The binder covered a largely helical surface of an ImmA/IrrE family metallo-endopeptidase from Oerskovia, where tryptophans and leucines formed a hydrophobic patch bordered by polar residues.

Target sequence: MYDLIEHAESLGLGVQFDDLGARHAHIRDDDVVVINDARSYLLQRAALAHECGHRAHRHVHAVGARETRQEWQADEYAANLLFGPGEYARAEGMYGPDIALLARELGVPARLVLAWRRAWSANLSRALLN

Starting nanobody: QVQLQESGGGLVQAGGSLRLSCTVSGRPFYLDILGWFRQAAGKGREFVAAMSWGRKVFYHTDSVKGRFTISKDSAKNTMYLQMNSLKPEDTAVYYCAHLEILENQNINITDFNWGQGTQVTVSS

All structures described here were predicted, and each outcome was computed from the modelled interface rather than measured.

The first candidate put phenylalanine in place of the binder's Tyr30 and threonine in place of Ile107. Predicted affinity fell. Tyr30 had touched target Glu92 and Gly93, and Ile107 target Asn123, Leu124 and Ala127; no reliable pose showed their replacements' contacts.

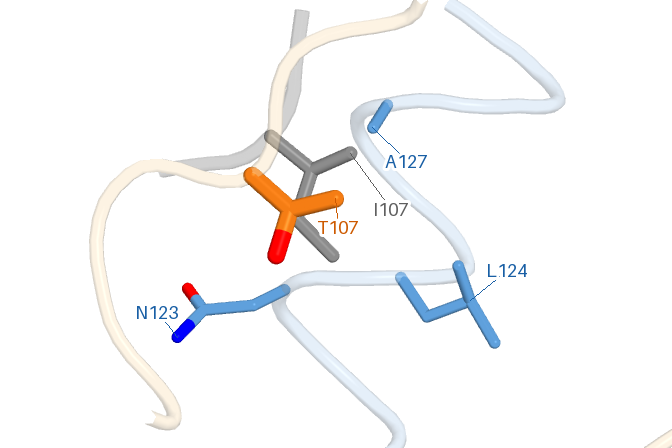
Threonine (orange) in place of Ile107 (gray), with target Asn123, Leu124 and Ala127 (blue). The close-ups each come from a single predicted structure, whose polar contacts are dashed; only those that persist from model to model count as bonds in the text.

Serine in place of Tyr30, with threonine in place of Gln105, was predicted to strengthen binding, and both were kept. The smaller residues only grazed the target, but binder Ser52 and Val57 now met target Trp120, suggesting a better fit elsewhere.

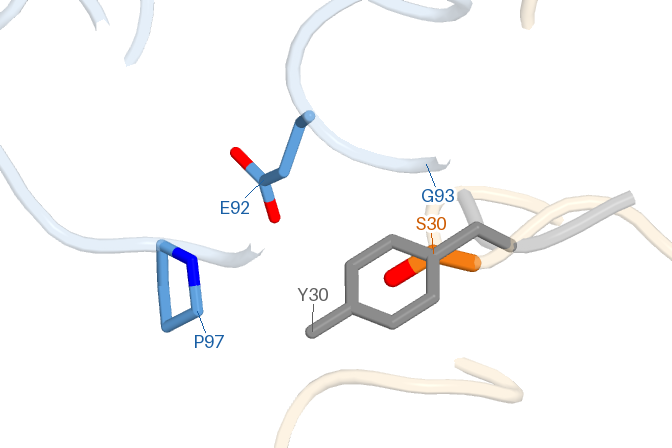
Serine in place of Tyr30, with target Glu92, Gly93 and Pro97.

With glycine in place of Arg55 and arginine in place of Ile101, computed binding dropped far below the best design so far. No dependable pose emerged. Glycine could not keep Arg55's salt bridge to target Glu92, and the new charge may have suited nearby target Trp120 and Leu124 poorly.

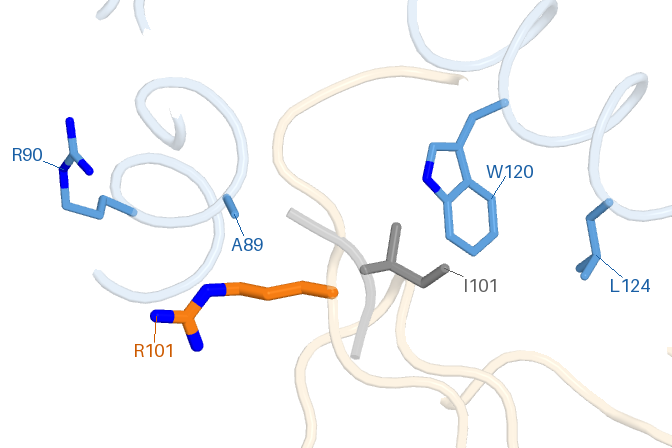
Arginine in place of Ile101, with target Ala89, Arg90, Trp120 and Leu124.

Methionine in place of Leu31 and aspartate in place of Arg55 were expected to reduce affinity. The pose shifted, and methionine lacked leucine's contacts with target Tyr88, Ala89 and Trp116. Aspartate, sharing the charge of target Glu92, lost the salt bridge.

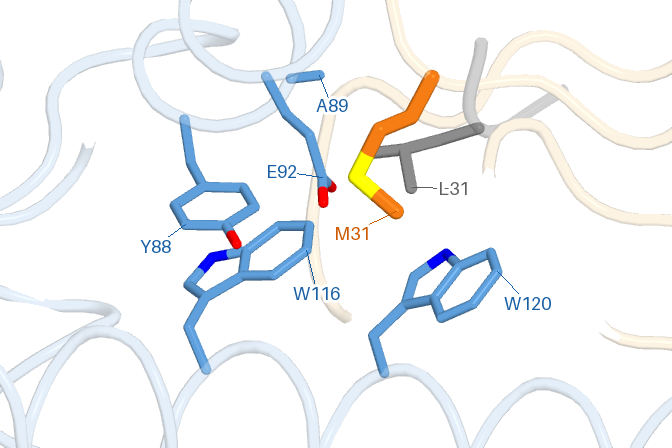
Methionine in place of Leu31, with target Tyr88, Glu92, Trp116 and Trp120.

A candidate with arginine in place of Ser52 and leucine in place of Tyr59 was much less likely to bind, by the model. Its placement was uncertain. Arginine may have crowded target Trp120, where serine had rested, while leucine lacked the ring that had covered target Leu124, Ser125 and Leu128.

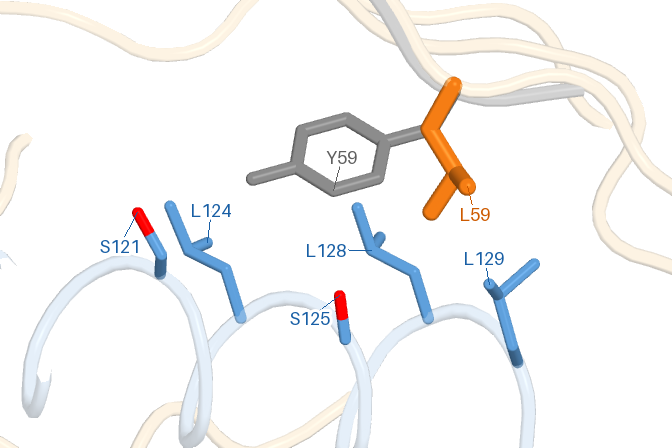
Leucine in place of Tyr59, overlaid on the earlier pose, with target Leu124, Ser125 and Leu128.

The CDR3 loop then received serine in place of Glu100, tyrosine in place of both Leu102 and Glu103, and glycine in place of Asn104. Predicted affinity rose, and all four were carried forward. Tyr102 lay against target Pro85 and Gly86, with a hydrogen bond between its backbone and Gly86's, while binder Phe29 reached target Ala89 and Arg90. Such gains apparently outweighed Asn104's lost hydrogen bonds, though no single edit could be credited.

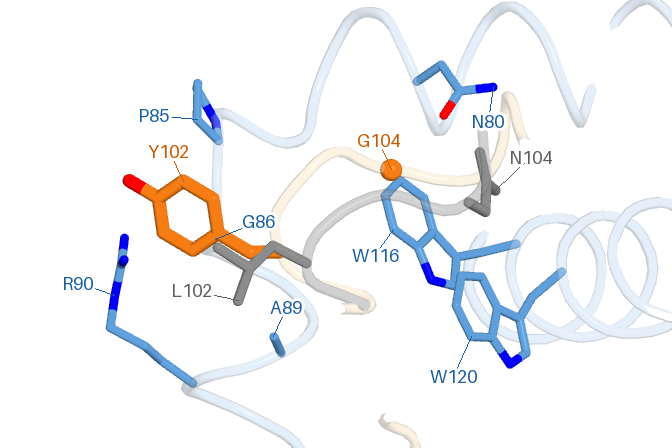
Glycine in place of Asn104 and tyrosine in place of Leu102, with target Pro85, Gly86, Trp116 and Trp120.

Valine in place of Leu99 and asparagine in place of Ile101 were expected to enhance affinity, and both stayed. Valine withdrew from target Trp120, while asparagine exchanged contact with target Tyr88 for Trp116. Binder Thr105 gained a backbone hydrogen bond to target Asn80, so the loop may have settled more closely.

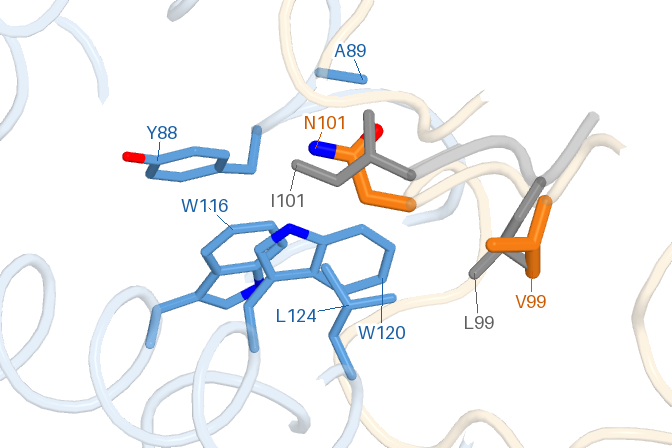
Asparagine in place of Ile101 and valine in place of Leu99, with target Tyr88, Trp116, Trp120 and Leu124.

With leucine in place of Tyr102 and valine in place of Ile107, computed binding went down sharply. The model could not place the binder reliably. Both side chains shrank, plausibly covering less of target Pro85 and Gly86 at one site and Trp120, Asn123 and Leu124 at the other.

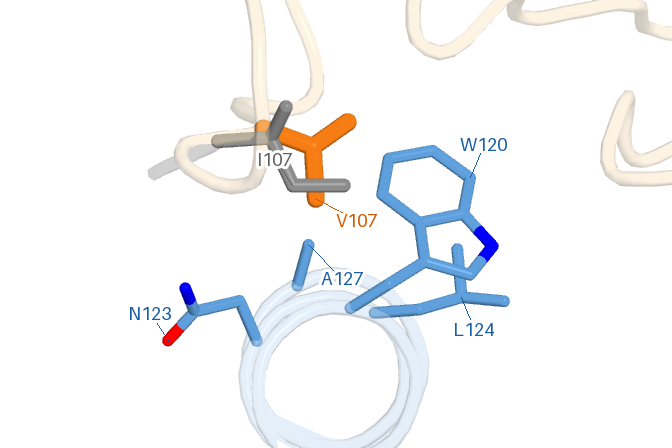
Valine in place of Ile107, with target Trp120, Asn123, Leu124 and Ala127.

Another candidate combined tyrosine in place of Phe29, arginine in place of Tyr59, aspartate in place of Asn101 and phenylalanine in place of Tyr102. Predicted affinity fell steeply, leaving no trustworthy pose. The new charges, at positions facing the target's leucines and tryptophans, may have been costly to bury.

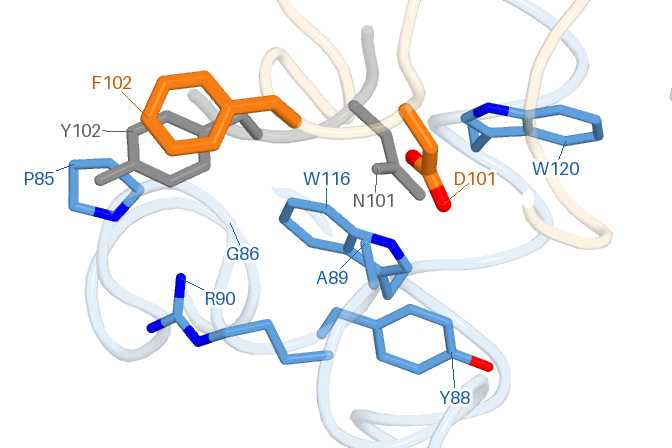
Phenylalanine in place of Tyr102 and aspartate in place of Asn101, with target Pro85, Gly86, Trp116 and Trp120.

Serine in place of both Gly54 and Gly104, proline in place of Phe58 and glutamate in place of Ile109 were predicted to weaken binding greatly. The pose was unresolved, and the old contacts, light or absent, explained little. Replacing glycines and adding proline may have restricted the backbone.

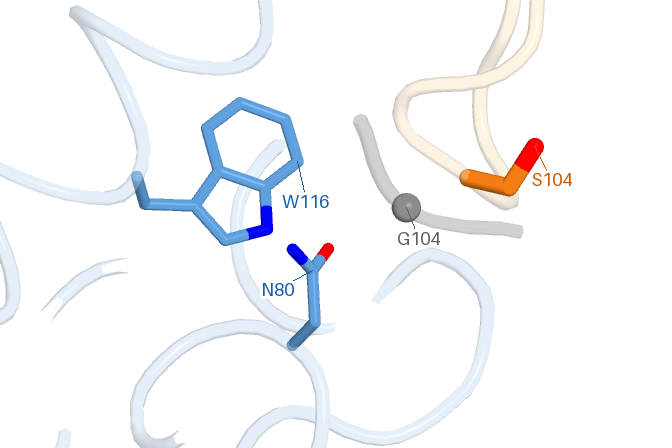
Serine in place of Gly104, with target Asn80 and Trp116.

Next came methionine in place of both Tyr59 and Thr105, histidine in place of Tyr102 and phenylalanine in place of Gly104. Computed binding plunged, without a credible pose. Thr105 had nestled against target Trp116, Ala119 and Trp120 while hydrogen-bonding to Asn80 through a hydroxyl that methionine lacked, one of several possible causes.

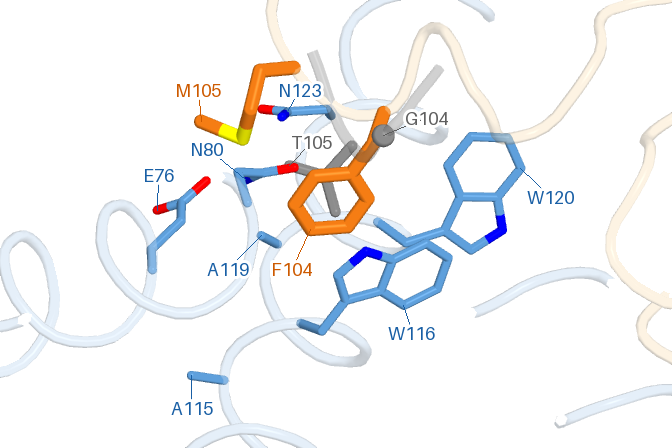
Methionine in place of Thr105 and phenylalanine in place of Gly104, overlaid on the earlier pose, with target Asn80, Trp116 and Trp120.

Tyrosine in place of Phe29 and threonine in place of Phe58 made binding less likely, by the model. Tyrosine still touched target Ala89 and Arg90, and position 58 had no lasting contact before or after, so the contacts left the decline unexplained.

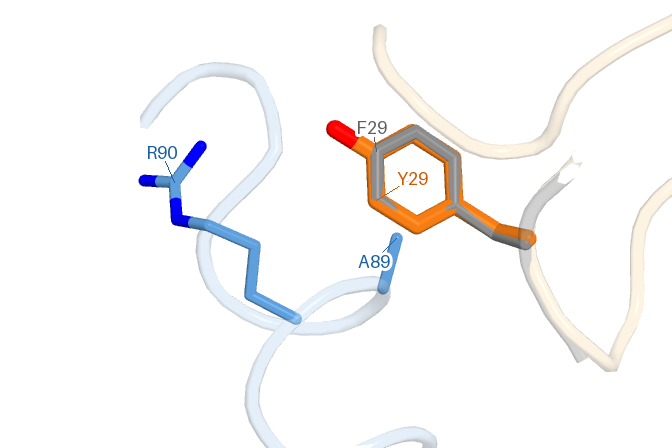
Tyrosine in place of Phe29, with target Ala89 and Arg90.

Tryptophan in place of Tyr59, with threonine in place of Ile107, was expected to reduce affinity severely. Both original residues had leaned on target Leu124. A bulkier ring and a smaller, polar side chain may have fitted around it badly, but no firm pose confirmed this.

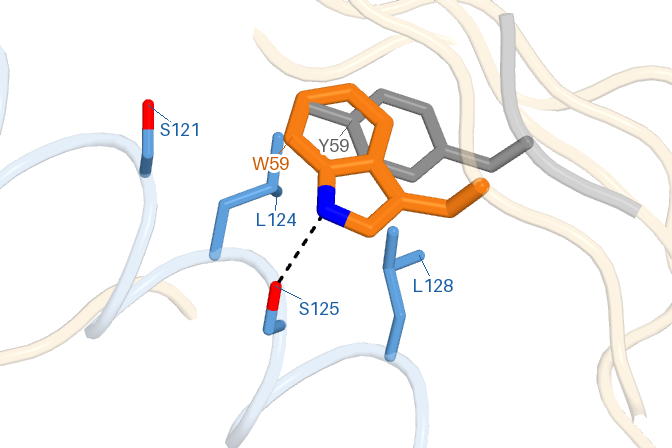
Tryptophan in place of Tyr59, with target Ser121, Leu124, Ser125 and Leu128.

With tryptophan in place of Arg55 and methionine in place of Thr105, predicted affinity fell far. The binder's position became doubtful. The edits removed the side chains bonded to target Glu92 and Asn80, for which hydrophobic bulk was probably a poor substitute.

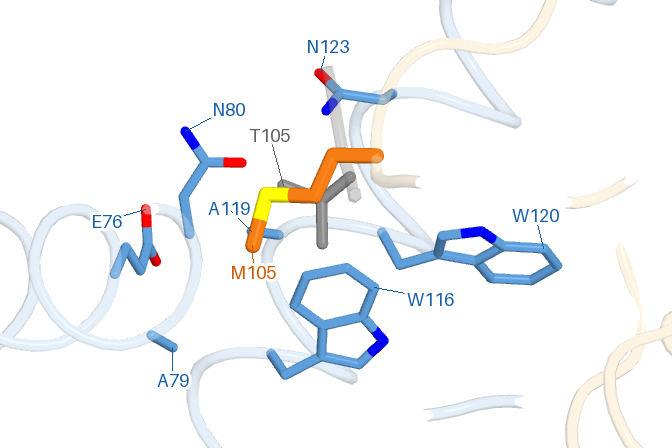
Methionine in place of Thr105, with target Glu76, Asn80, Trp116 and Asn123.

Lysine in place of Leu31, serine in place of Tyr59, valine in place of Tyr102 and tryptophan in place of Thr105 were predicted to weaken binding markedly. No convincing complex resulted. Two contacting rings were gone, a charge replaced the leucine beside target Trp116, and tryptophan may have overfilled threonine's niche.

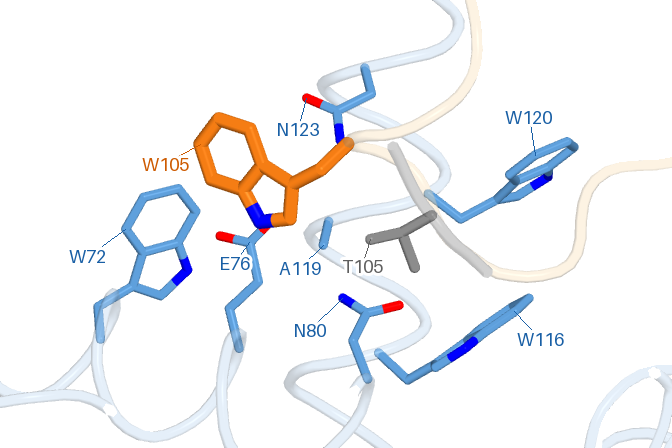
Tryptophan in place of Thr105, overlaid on the earlier pose, with target Asn80, Trp116, Ala119 and Trp120.

With tyrosine in place of Phe29 and alanine in place of Ile33, computed binding went up, and both were retained. Tyrosine kept the contacts with target Ala89 and Arg90, and alanine that with Leu124. Binder Leu31 left target Trp116 for Tyr88 and Trp120, its backbone hydrogen-bonding to the latter. Alanine may have made room for this adjustment, although neither edit was tested alone.

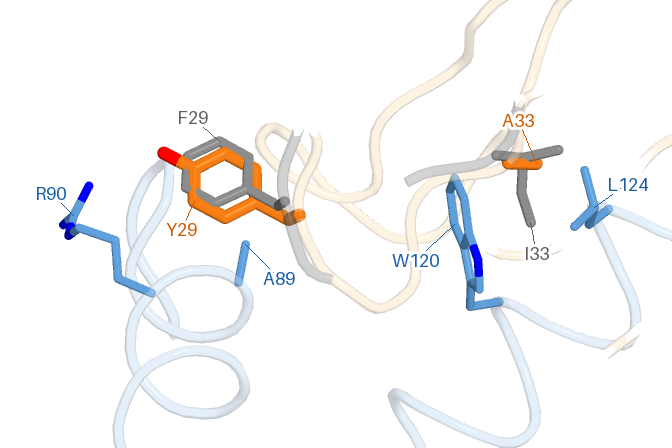
Tyrosine in place of Phe29 and alanine in place of Ile33, with target Ala89, Arg90, Trp120 and Leu124.

Threonine in place of both Ser52 and Asn108 lowered predicted affinity. Previously without steady partners, position 52 now brushed target Trp120 and Leu124, and position 108 Ala127. Binder Phe58 took over target Leu124 and Leu128 from binder Tyr59, perhaps an unfavorable exchange.

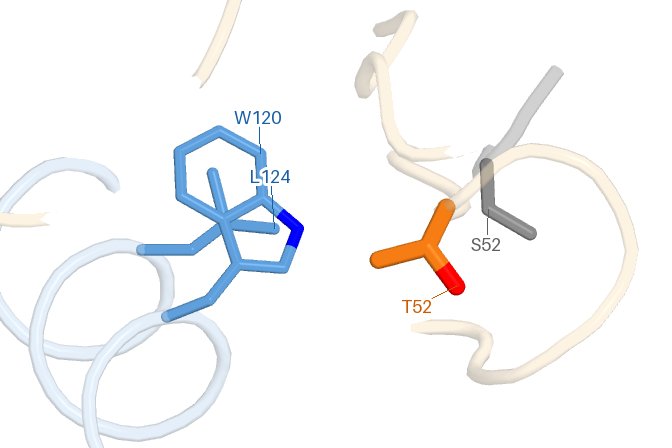
Threonine in place of Ser52, with target Trp120 and Leu124.

A candidate with serine in place of Gly104 and leucine in place of Asn106 was far less likely to bind, by the model. It had no reliable pose. Gly104 had only skimmed target Asn80, Trp116 and Trp120, and Asn106 target Asn123 and Arg126, so altered loop shape seemed a likelier cause than lost contacts.

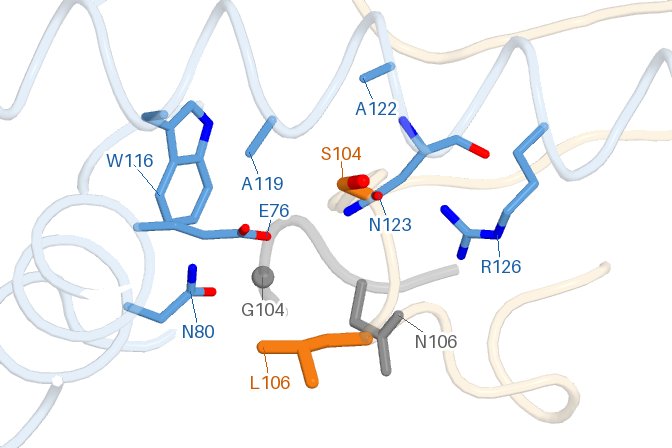
Serine in place of Gly104 and leucine in place of Asn106, overlaid on the earlier pose, with target Asn80, Trp116, Asn123 and Arg126.

The best design overall was the candidate that added Tyr29 and Ala33 to the retained Ser30, Val99, Ser100, Asn101, Tyr102, Tyr103, Gly104 and Thr105. Its interface was modelled with confidence, and its predicted binding far exceeded the starting nanobody's.

Final sequence: QVQLQESGGGLVQAGGSLRLSCTVSGRPYSLDALGWFRQAAGKGREFVAAMSWGRKVFYHTDSVKGRFTISKDSAKNTMYLQMNSLKPEDTAVYYCAHVSNYYGTNINITDFNWGQGTQVTVSS

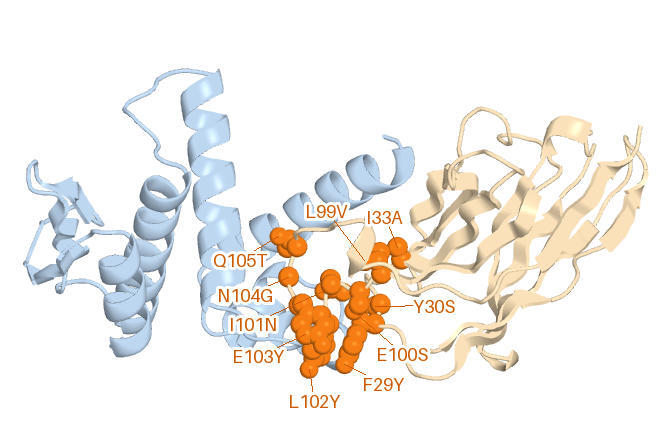
The final complex, with the target pale blue, the binder pale orange and side chains differing from the start as orange spheres.

The predictions favored uncharged, closely fitting cover for the target's hydrophobic patch: binder Leu31, Val99 and Ile107 on Trp120, small Ala33 and aromatic Tyr59 on Leu124, and binder Phe37, Phe47 and Phe112 on Leu128. Around it they favored aromatic rings at binder positions 29, 102 and 103, facing the target stretch from Pro85 to Arg90. They also favored matched polar partners, with Arg55 pairing with target Glu92, neutral Asn101 hydrogen-bonding to target Trp116, and compact Thr105 to target Glu76, Asn80 and Asn123.

Because edits always came in groups, the warnings applied to combinations. Predicted binding suffered in every candidate that replaced binder Arg55, Tyr59, Tyr102 or Gly104, shortened Ile107, put a charge at position 31 or 101, or placed a large hydrophobic side chain at 105.